The target is a peroxiredoxin from Bacillales, or possibly one domain of it, a member of an enzyme family that reduces peroxides.

Target sequence: MKAPDFSLRDMFNSNKTRSLSDYKGKAVLLTFWVSWCPDCQRDLANKEQLYRAMQTDNLEVLMINVPGREHKNEAAEKYYQENKFSFPSLFDNGTEMYDAYRCMSVPSTFLLNKEHEIVERFNDKASFQQMVSRIGQVLSE

The starting design is a minibinder of two helices: NNEDEREIERLLRRLQIYLDIFINIIEMIQDRIEESPEDDEENEAEIALQLRFARALLQAIIEVIRELRRKIRRYRRRRRRQQQ

The predicted pose of the binder on its target:
Amino acid sequence: MKAPDFSLRDMFNSNKTRSLSDYKGKAVLLTFWVSWCPDCQRDLANKEQLYRAMQTDNLEVLMINVPGREHKNEAAEKYYQENKFSFPSLFDNGTEMYDAYRCMSVPSTFLLNKEHEIVERFNDKASFQQMVSRIGQVLSE
Amino acid sequence: NNEDEREIERLLRRLQIYLDIFINIIEMIQDRIEESPEDDEENEAEIALQLRFARALLQAIIEVIRELRRKIRRYRRRRRRQQQ
């Protein structure tokens, strides 16, 4: 199933938007998150380790902050800046893409292949083994 | 046949990807120990997380090797039958 397309504002460059099509030909690990959620905080830290260990241009790691579920303005930017994550985050339009991806909770992670079909969905309970295994399958295709 | 060969090639590529990541994780752990020889809670927590990740990679590597053995045996059987 083709992933819903988007064109969303970059968290740290308000003049820049990123679209899913900007990553054509690359697999994408896409995560919806909010700053106050402990599960999201742990998930971001886990993905930082994954990202550093993978050292590949064939997988893009991309976050989408959900402002419609945030409690305070600017909390997401502050959290991201304080933790210096290596991958970008965008801002959803309220919950528009969150709803289009049919997320039921945060964090919600989607693995997209090079054709940007959703090949796997992970919630906060997915193990490292499940995530690594599916990523390896996608990257070796 | 050609599909069996492509499947084996895909599995070999996957194995290489996992091995490269595993080696990178080991180097990350070694670097962290060298940079912070004192035991503190944050350093120990990060090393523990990296070791869990390494364990996950090892399990994925083992599973790929098992699948490779099955695919190679199947390929050899089919090739022998075609040559008879």

The site spans two helical stretches of the target, Ala45 to Ala53 and Phe128 to Ser140, along with the loop residues Met54, Gln55 and Glu141. All structures and binding effects described here are computed, not measured. Each trial makes replacements in the binder and is compared with the template, the best design up to that point.

Does arginine in place of Glu42 enhance affinity over the template?

No, predicted affinity is comparable. Neither side chain makes steady contact with the target from this spot on the second helix, which probably explains why reversing the charge matters so little. Glu42 stays.

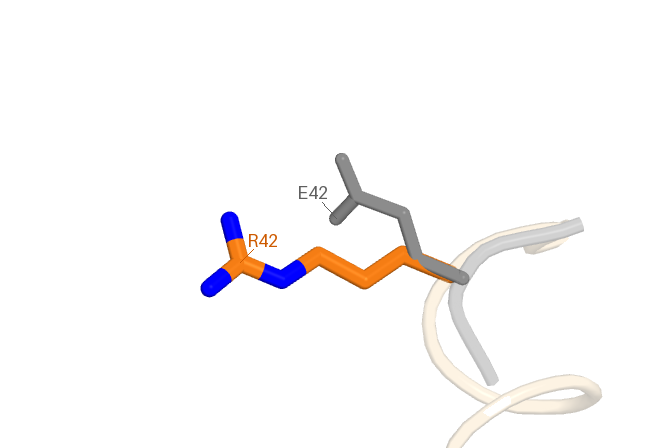
Arginine (orange) in place of Glu42 (gray), with no target residue, blue in these close-ups, near enough to be drawn. Dashes in these pictures mark polar contacts in a single prediction; some don't hold up in repeat predictions, and the text doesn't count them.

Would threonine in place of Arg13, with alanine in place of Asn24, hurt how the binder sticks?

Yes, it is predicted to hurt. Both positions lie on the first helix and hydrogen-bond to the target's backbone, Arg13 at Ser140 and Asn24 at Ala53. The shorter side chains still touch those residues but make neither bond. Either loss could be responsible, and both replacements are dropped.

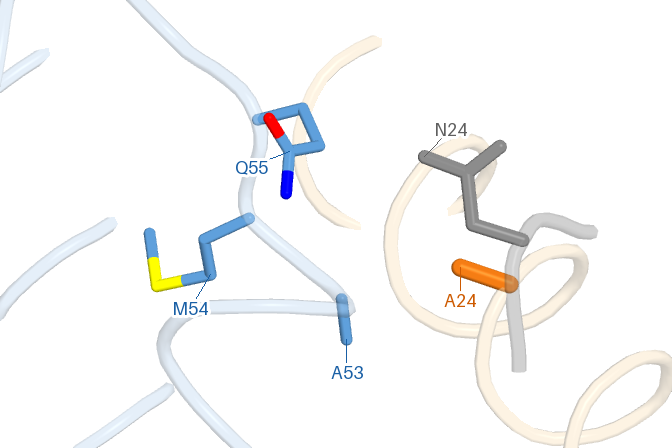
Alanine in place of Asn24, beside the target's Ala53, Met54 and Gln55.

With valine in place of Ile21 and methionine in place of Leu49, does the binder hold on more tightly?

Seemingly not; its modelled grip stays similar. Valine, though smaller, still meets the target's Ala53 and Met54. Methionine, on the second helix, keeps the target's Gln49 but loses Phe128. Other contacts shift in both directions, and the template is unchanged.

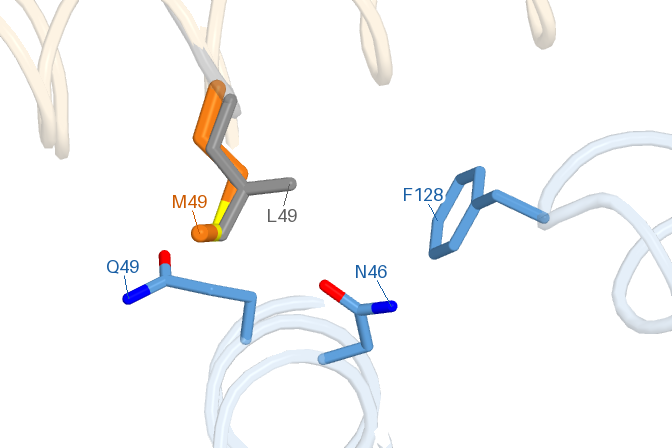
Methionine in place of Leu49, with the target's Asn46, Gln49 and Phe128.

What is the expected outcome of tyrosine in place of Gln59?

Probably unchanged binding. Both residues rest against the target's Gln129 from the second helix. The aromatic ring finds no further partner, so its bulk seems to add little, and Gln59 remains.

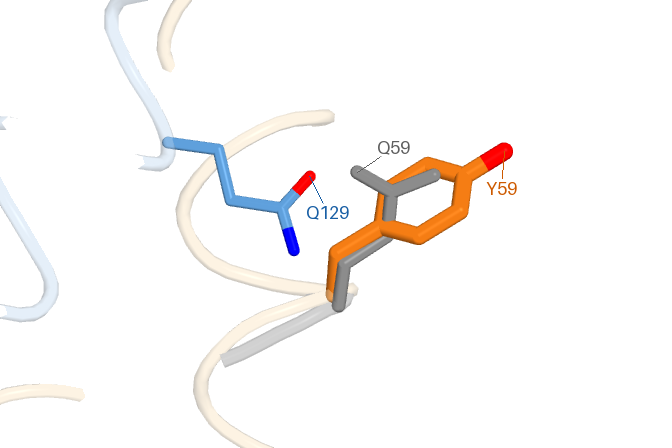
Tyrosine in place of Gln59, next to the target's Gln129.

By the best estimate, does tyrosine in place of Arg13 strengthen, weaken or preserve binding?

It preserves it, by this estimate. The hydrogen bond to the backbone of the target's Ser140 gives way to simple packing against that residue. The bond appears dispensable, at least with a large side chain in its place. The template keeps arginine.

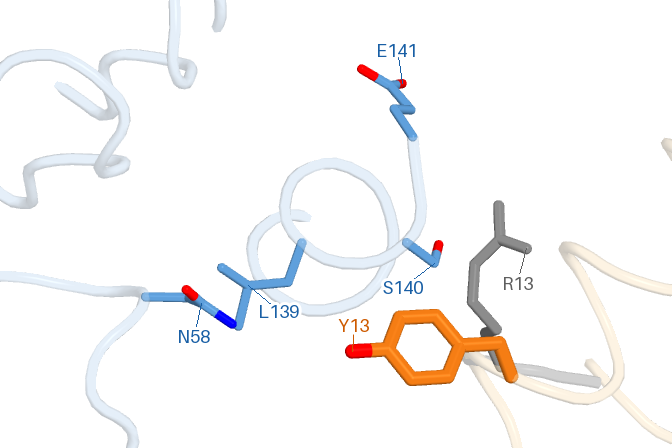
Tyrosine in place of Arg13, with the target's Asn58, Leu139, Ser140 and Glu141.

Is affinity enhanced by isoleucine in place of Met28 together with histidine in place of Leu49?

No, it is predicted to be diminished. Isoleucine, on the first helix, retains the target's Arg52 but loses Ala53, while the more polar histidine retains the target's Gln49 but loses Phe128. The binder's Phe53 and Leu57 also leave the target's Val132, and its Arg14 stops packing against Ser140. Thinner hydrophobic contact is a plausible cause, though neither replacement can be singled out. Both are discarded.

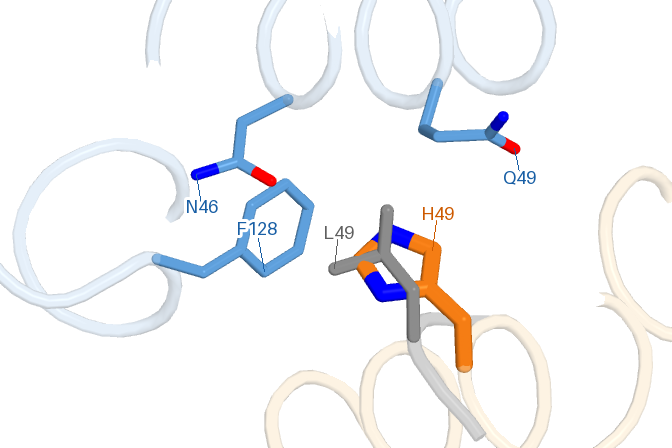
Histidine in place of Leu49, near the target's Asn46, Gln49 and Phe128.

Would binding suffer from tyrosine in place of Glu46 and methionine in place of Leu57?

No, likely no real effect is the prediction. On the second helix, tyrosine gives up glutamate's hydrogen bond to the target's Gln49, while methionine reaches the target's Phe128 as well as Val132. The binder's Leu49 loses its contacts too. Gains and losses may cancel, and the template stands.

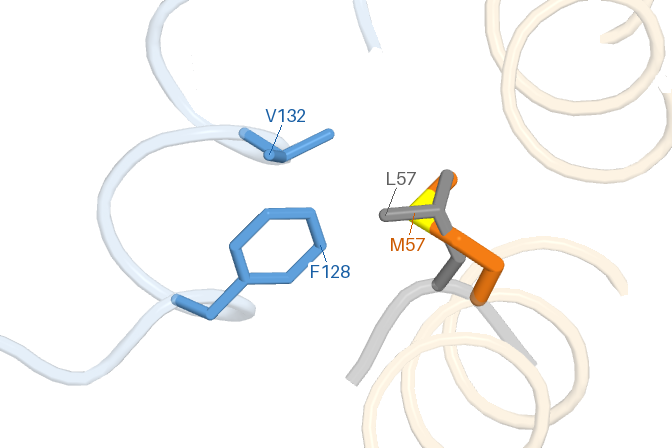
Methionine in place of Leu57, against the target's Phe128 and Val132.

Does asparagine in place of Arg78 give a tighter hold?

Seemingly not; the computed grip is much the same. This position, far along the second helix, has no steady target contact with either side chain. Arg78 is retained.

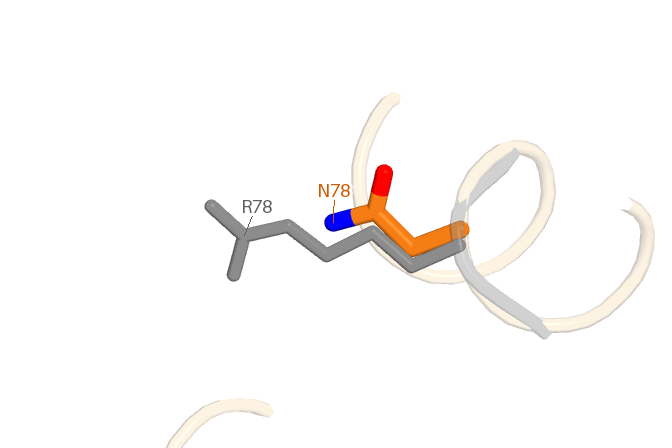
Asparagine in place of Arg78, with no target residue close enough to be drawn.

What is expected of leucine in place of Tyr18?

Probably unchanged binding. From the first helix, tyrosine lies against the target's Val132 and Gly136 and hydrogen-bonds to the backbone of Ser133, whereas leucine only grazes Val132. The contacts do not explain why so much can go at so little cost. Tyr18 stays in the template.

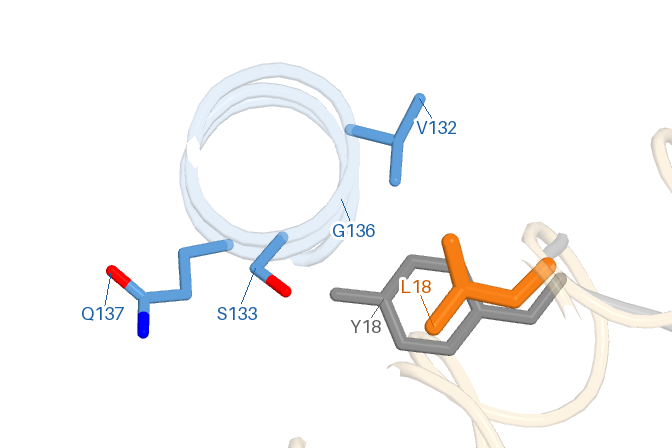
Leucine in place of Tyr18, facing the target's Val132, Ser133, Gly136 and Gln137.

Is glutamate in place of Arg13 estimated to strengthen, weaken or preserve binding?

The estimate is that it preserves it. Like tyrosine, glutamate touches the target's Ser140 without the backbone hydrogen bond, so neither that bond nor the positive charge looks essential. This casts suspicion on the loss of Asn24 in the earlier paired trial, although threonine at position 13 is never tested alone. Arg13 remains.

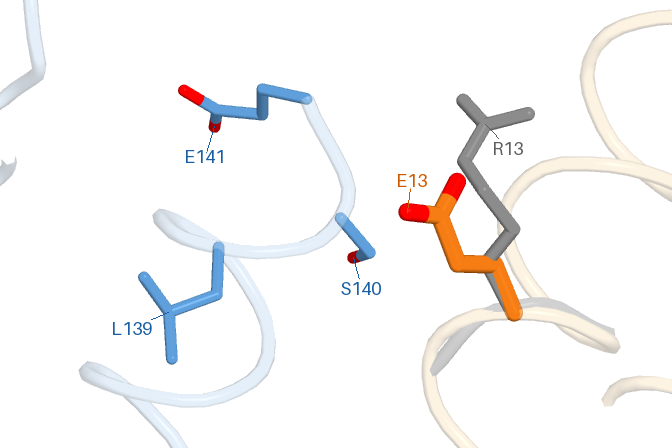
Glutamate in place of Arg13, beside the target's Leu139, Ser140 and Glu141.

Does glutamate in place of the binder's Arg52 show enhanced affinity?

No, the two are comparable in the prediction. Arginine, on the second helix, only brushes the target's Phe128, and glutamate sits more fully against it. A carboxylate has little to offer a nonpolar ring, which may be why nothing is gained. The replacement is not adopted.

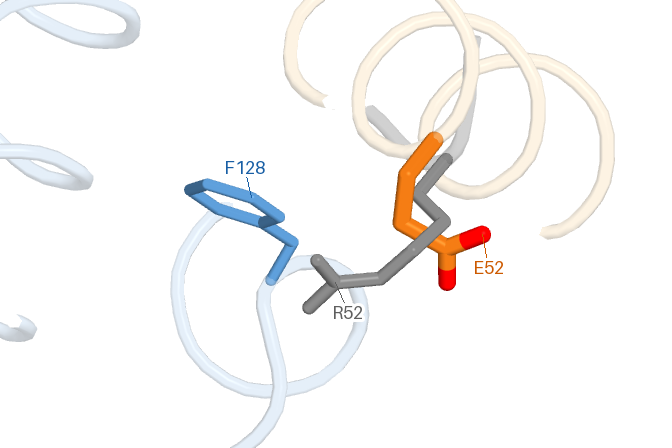
Glutamate in place of the binder's Arg52, next to the target's Phe128.

Would methionine in place of Ile21 hurt the binder's attachment?

No, it is actually predicted to help. Methionine meets the same target residues, Ala53 and Met54, while the binder's Ile25 loses the target's Ala53 and its Arg14 stops packing against Ser140. The contacts alone do not explain the gain, but a flexible, unbranched chain may fit this nonpolar patch better than a branched one. Met21 enters the template.

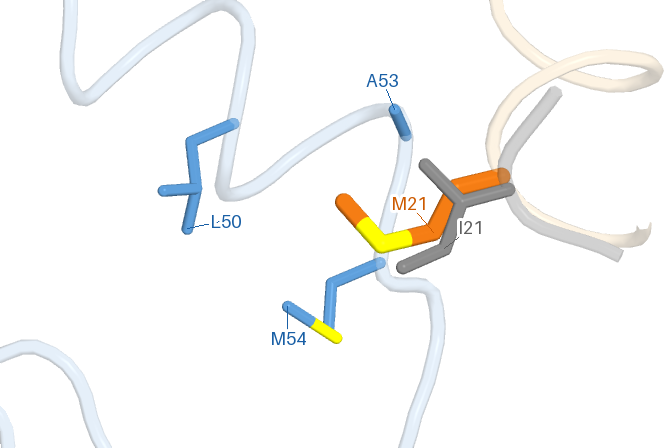
Methionine in place of Ile21, against the target's Leu50, Ala53 and Met54.

Does the binder grip more tightly with isoleucine in place of Arg14?

Seemingly not; its modelled grip loosens greatly. Arginine, on the first helix, lies along the target's Gly136 and Gln137 and hydrogen-bonds to Ser140. Isoleucine touches all three but cannot make the bond, and the binder's Ile17 loses Ser140. This rather polar surface appears to need a long side chain with a polar tip. Arg14 is kept.

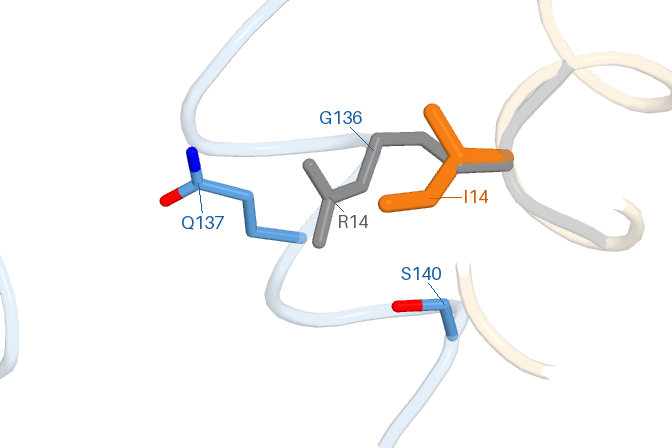
Isoleucine in place of Arg14, with the target's Gly136, Gln137 and Ser140.

What binding outcome is expected from arginine in place of Tyr18?

Probably much diminished binding. In this template, tyrosine packs against the target's Val132 and Gly136 and bonds to the backbone of Val132 and Ser133. Arginine bonds to the backbone and side chain of Ser133 but loses the packing, and the binder's Arg14 leaves Gly136. Since leucine is tolerated earlier with little contact, the likelier problem is a charge in a largely nonpolar spot. The replacement is rejected.

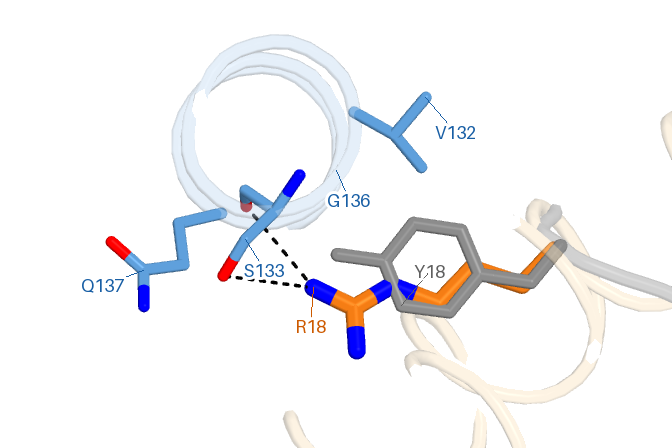
Arginine in place of Tyr18, by the target's Val132, Ser133, Gly136 and Gln137.

On the best estimate, would leucine in place of Met28 strengthen, weaken or preserve binding?

It strengthens it, by this estimate. Methionine here touches the target's Gln49, Arg52 and Ala53, and leucine only Arg52, with mixed changes elsewhere, so the contacts do not account for the gain. Leucine suits a helix better than the isoleucine tried earlier, but that trial also carries His49, which clouds the comparison. Leu28 is carried forward.

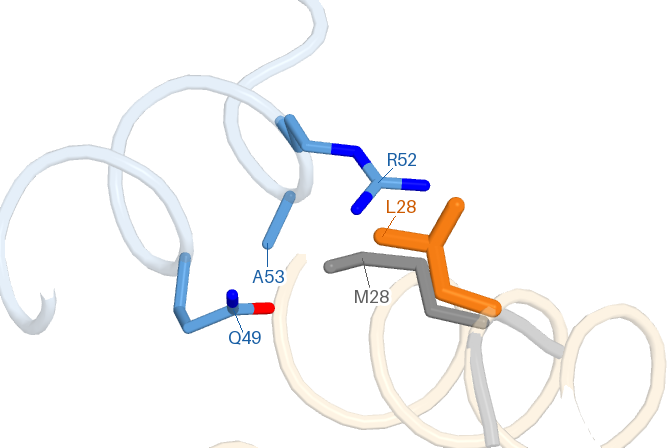
Leucine in place of Met28, near the target's Gln49, Arg52 and Ala53.

Does leucine in place of Phe53 enhance affinity over the template?

Yes, predicted affinity is enhanced. From the second helix, phenylalanine reaches the target's Gln49, Leu50, Ala53, Phe128 and Val132, bridging both stretches of the site. Leucine keeps Gln49, Leu50 and Phe128, and the binder's Arg52 now settles against Phe128. Perhaps the ring is too bulky, and a smaller hydrophobic group lets the helix seat more comfortably. Leu53 joins the template.

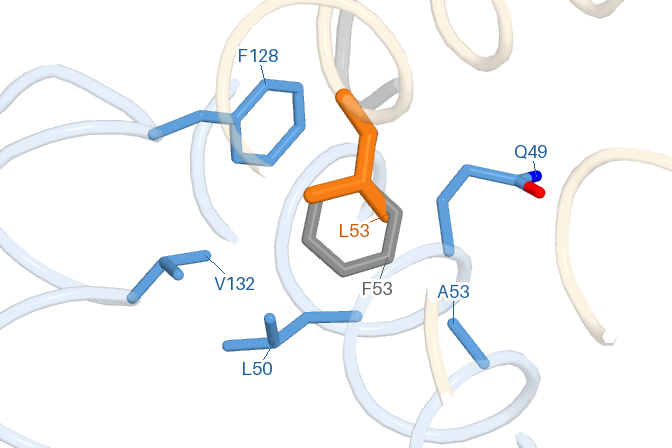
Leucine in place of Phe53, among the target's Gln49, Leu50, Ala53, Phe128 and Val132.

Would glutamate in place of Asn2, with glutamine in place of Leu49, hurt binding?

No, the prediction shows no real effect. Position 2 has no steady target contact either way. Leu49 now rests on the target's Ala45, Asn46, Gln49 and Phe128, whereas glutamine just skims the first three. That packing seems to contribute little in this template, which stays as it is.

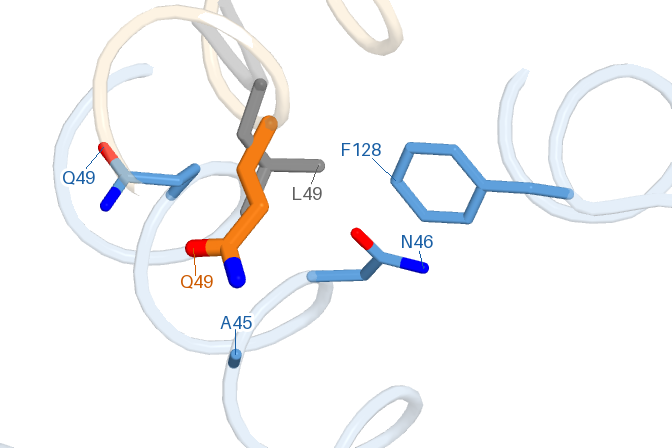
Glutamine in place of Leu49, with the target's Ala45, Asn46, Gln49 and Phe128.

Do phenylalanine in place of Tyr18 and isoleucine in place of Ala56 tighten the hold?

Seemingly yes, as modelled. Phenylalanine lacks the hydroxyl and its backbone bonds but still covers the target's Val132 and Gly136. Isoleucine, on the second helix, adds the target's Val132 to alanine's contacts with Phe128 and Gln129. The binder's Met21 gains the target's Leu50, while its Leu57 loses Val132. Closer nonpolar packing may explain the gain, though neither replacement is tested alone. Both are kept.

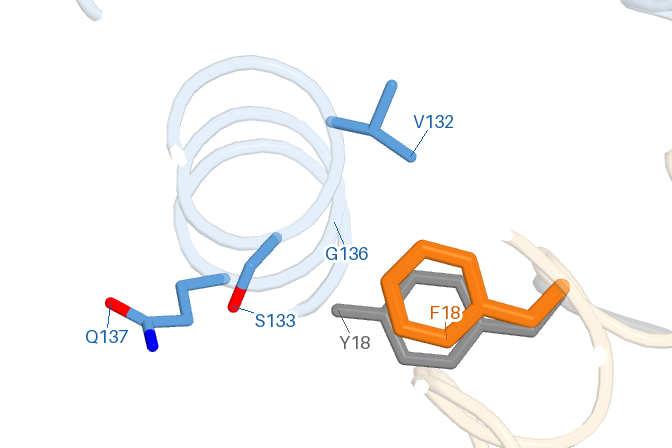
Phenylalanine in place of Tyr18, facing the target's Val132, Ser133, Gly136 and Gln137.

Which design comes out best overall?

The one carrying Phe18, Met21, Leu28, Leu53 and Ile56. It is predicted to bind far better than the starting design, and its interface is modelled with confidence.

Its sequence is: NNEDEREIERLLRRLQIFLDMFINIIELIQDRIEESPEDDEENEAEIALQLRLARILLQAIIEVIRELRRKIRRYRRRRRRQQQ

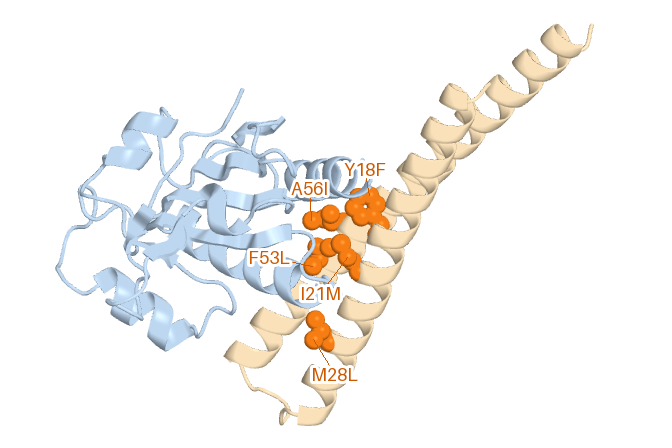
The whole final complex, with the target pale blue, the binder pale orange and the side chains that differ from the start as orange spheres.

What does this target want from a binder?

The predictions favor a hydrophobic center in which fit matters more than size. Binder position 21 does best with methionine against the target's Leu50, Ala53 and Met54, position 53 with leucine against Leu50 and Phe128, and position 28 with leucine against Arg52. Phe18 and Ile56 are favored as a pair around the target's Val132.

Around that center, the predictions support keeping the binder's Arg14 for its hydrogen bond to the target's Ser140 and, less certainly, Asn24 for its bond to the backbone of Ala53. Binder positions 13, 42, 52, 59 and 78 tolerate quite different chemistry with little change.

The clearest things to avoid are a branched hydrophobic residue at position 14 and a positive charge at position 18. The predictions also disfavor Thr13 with Ala24, and Ile28 with His49.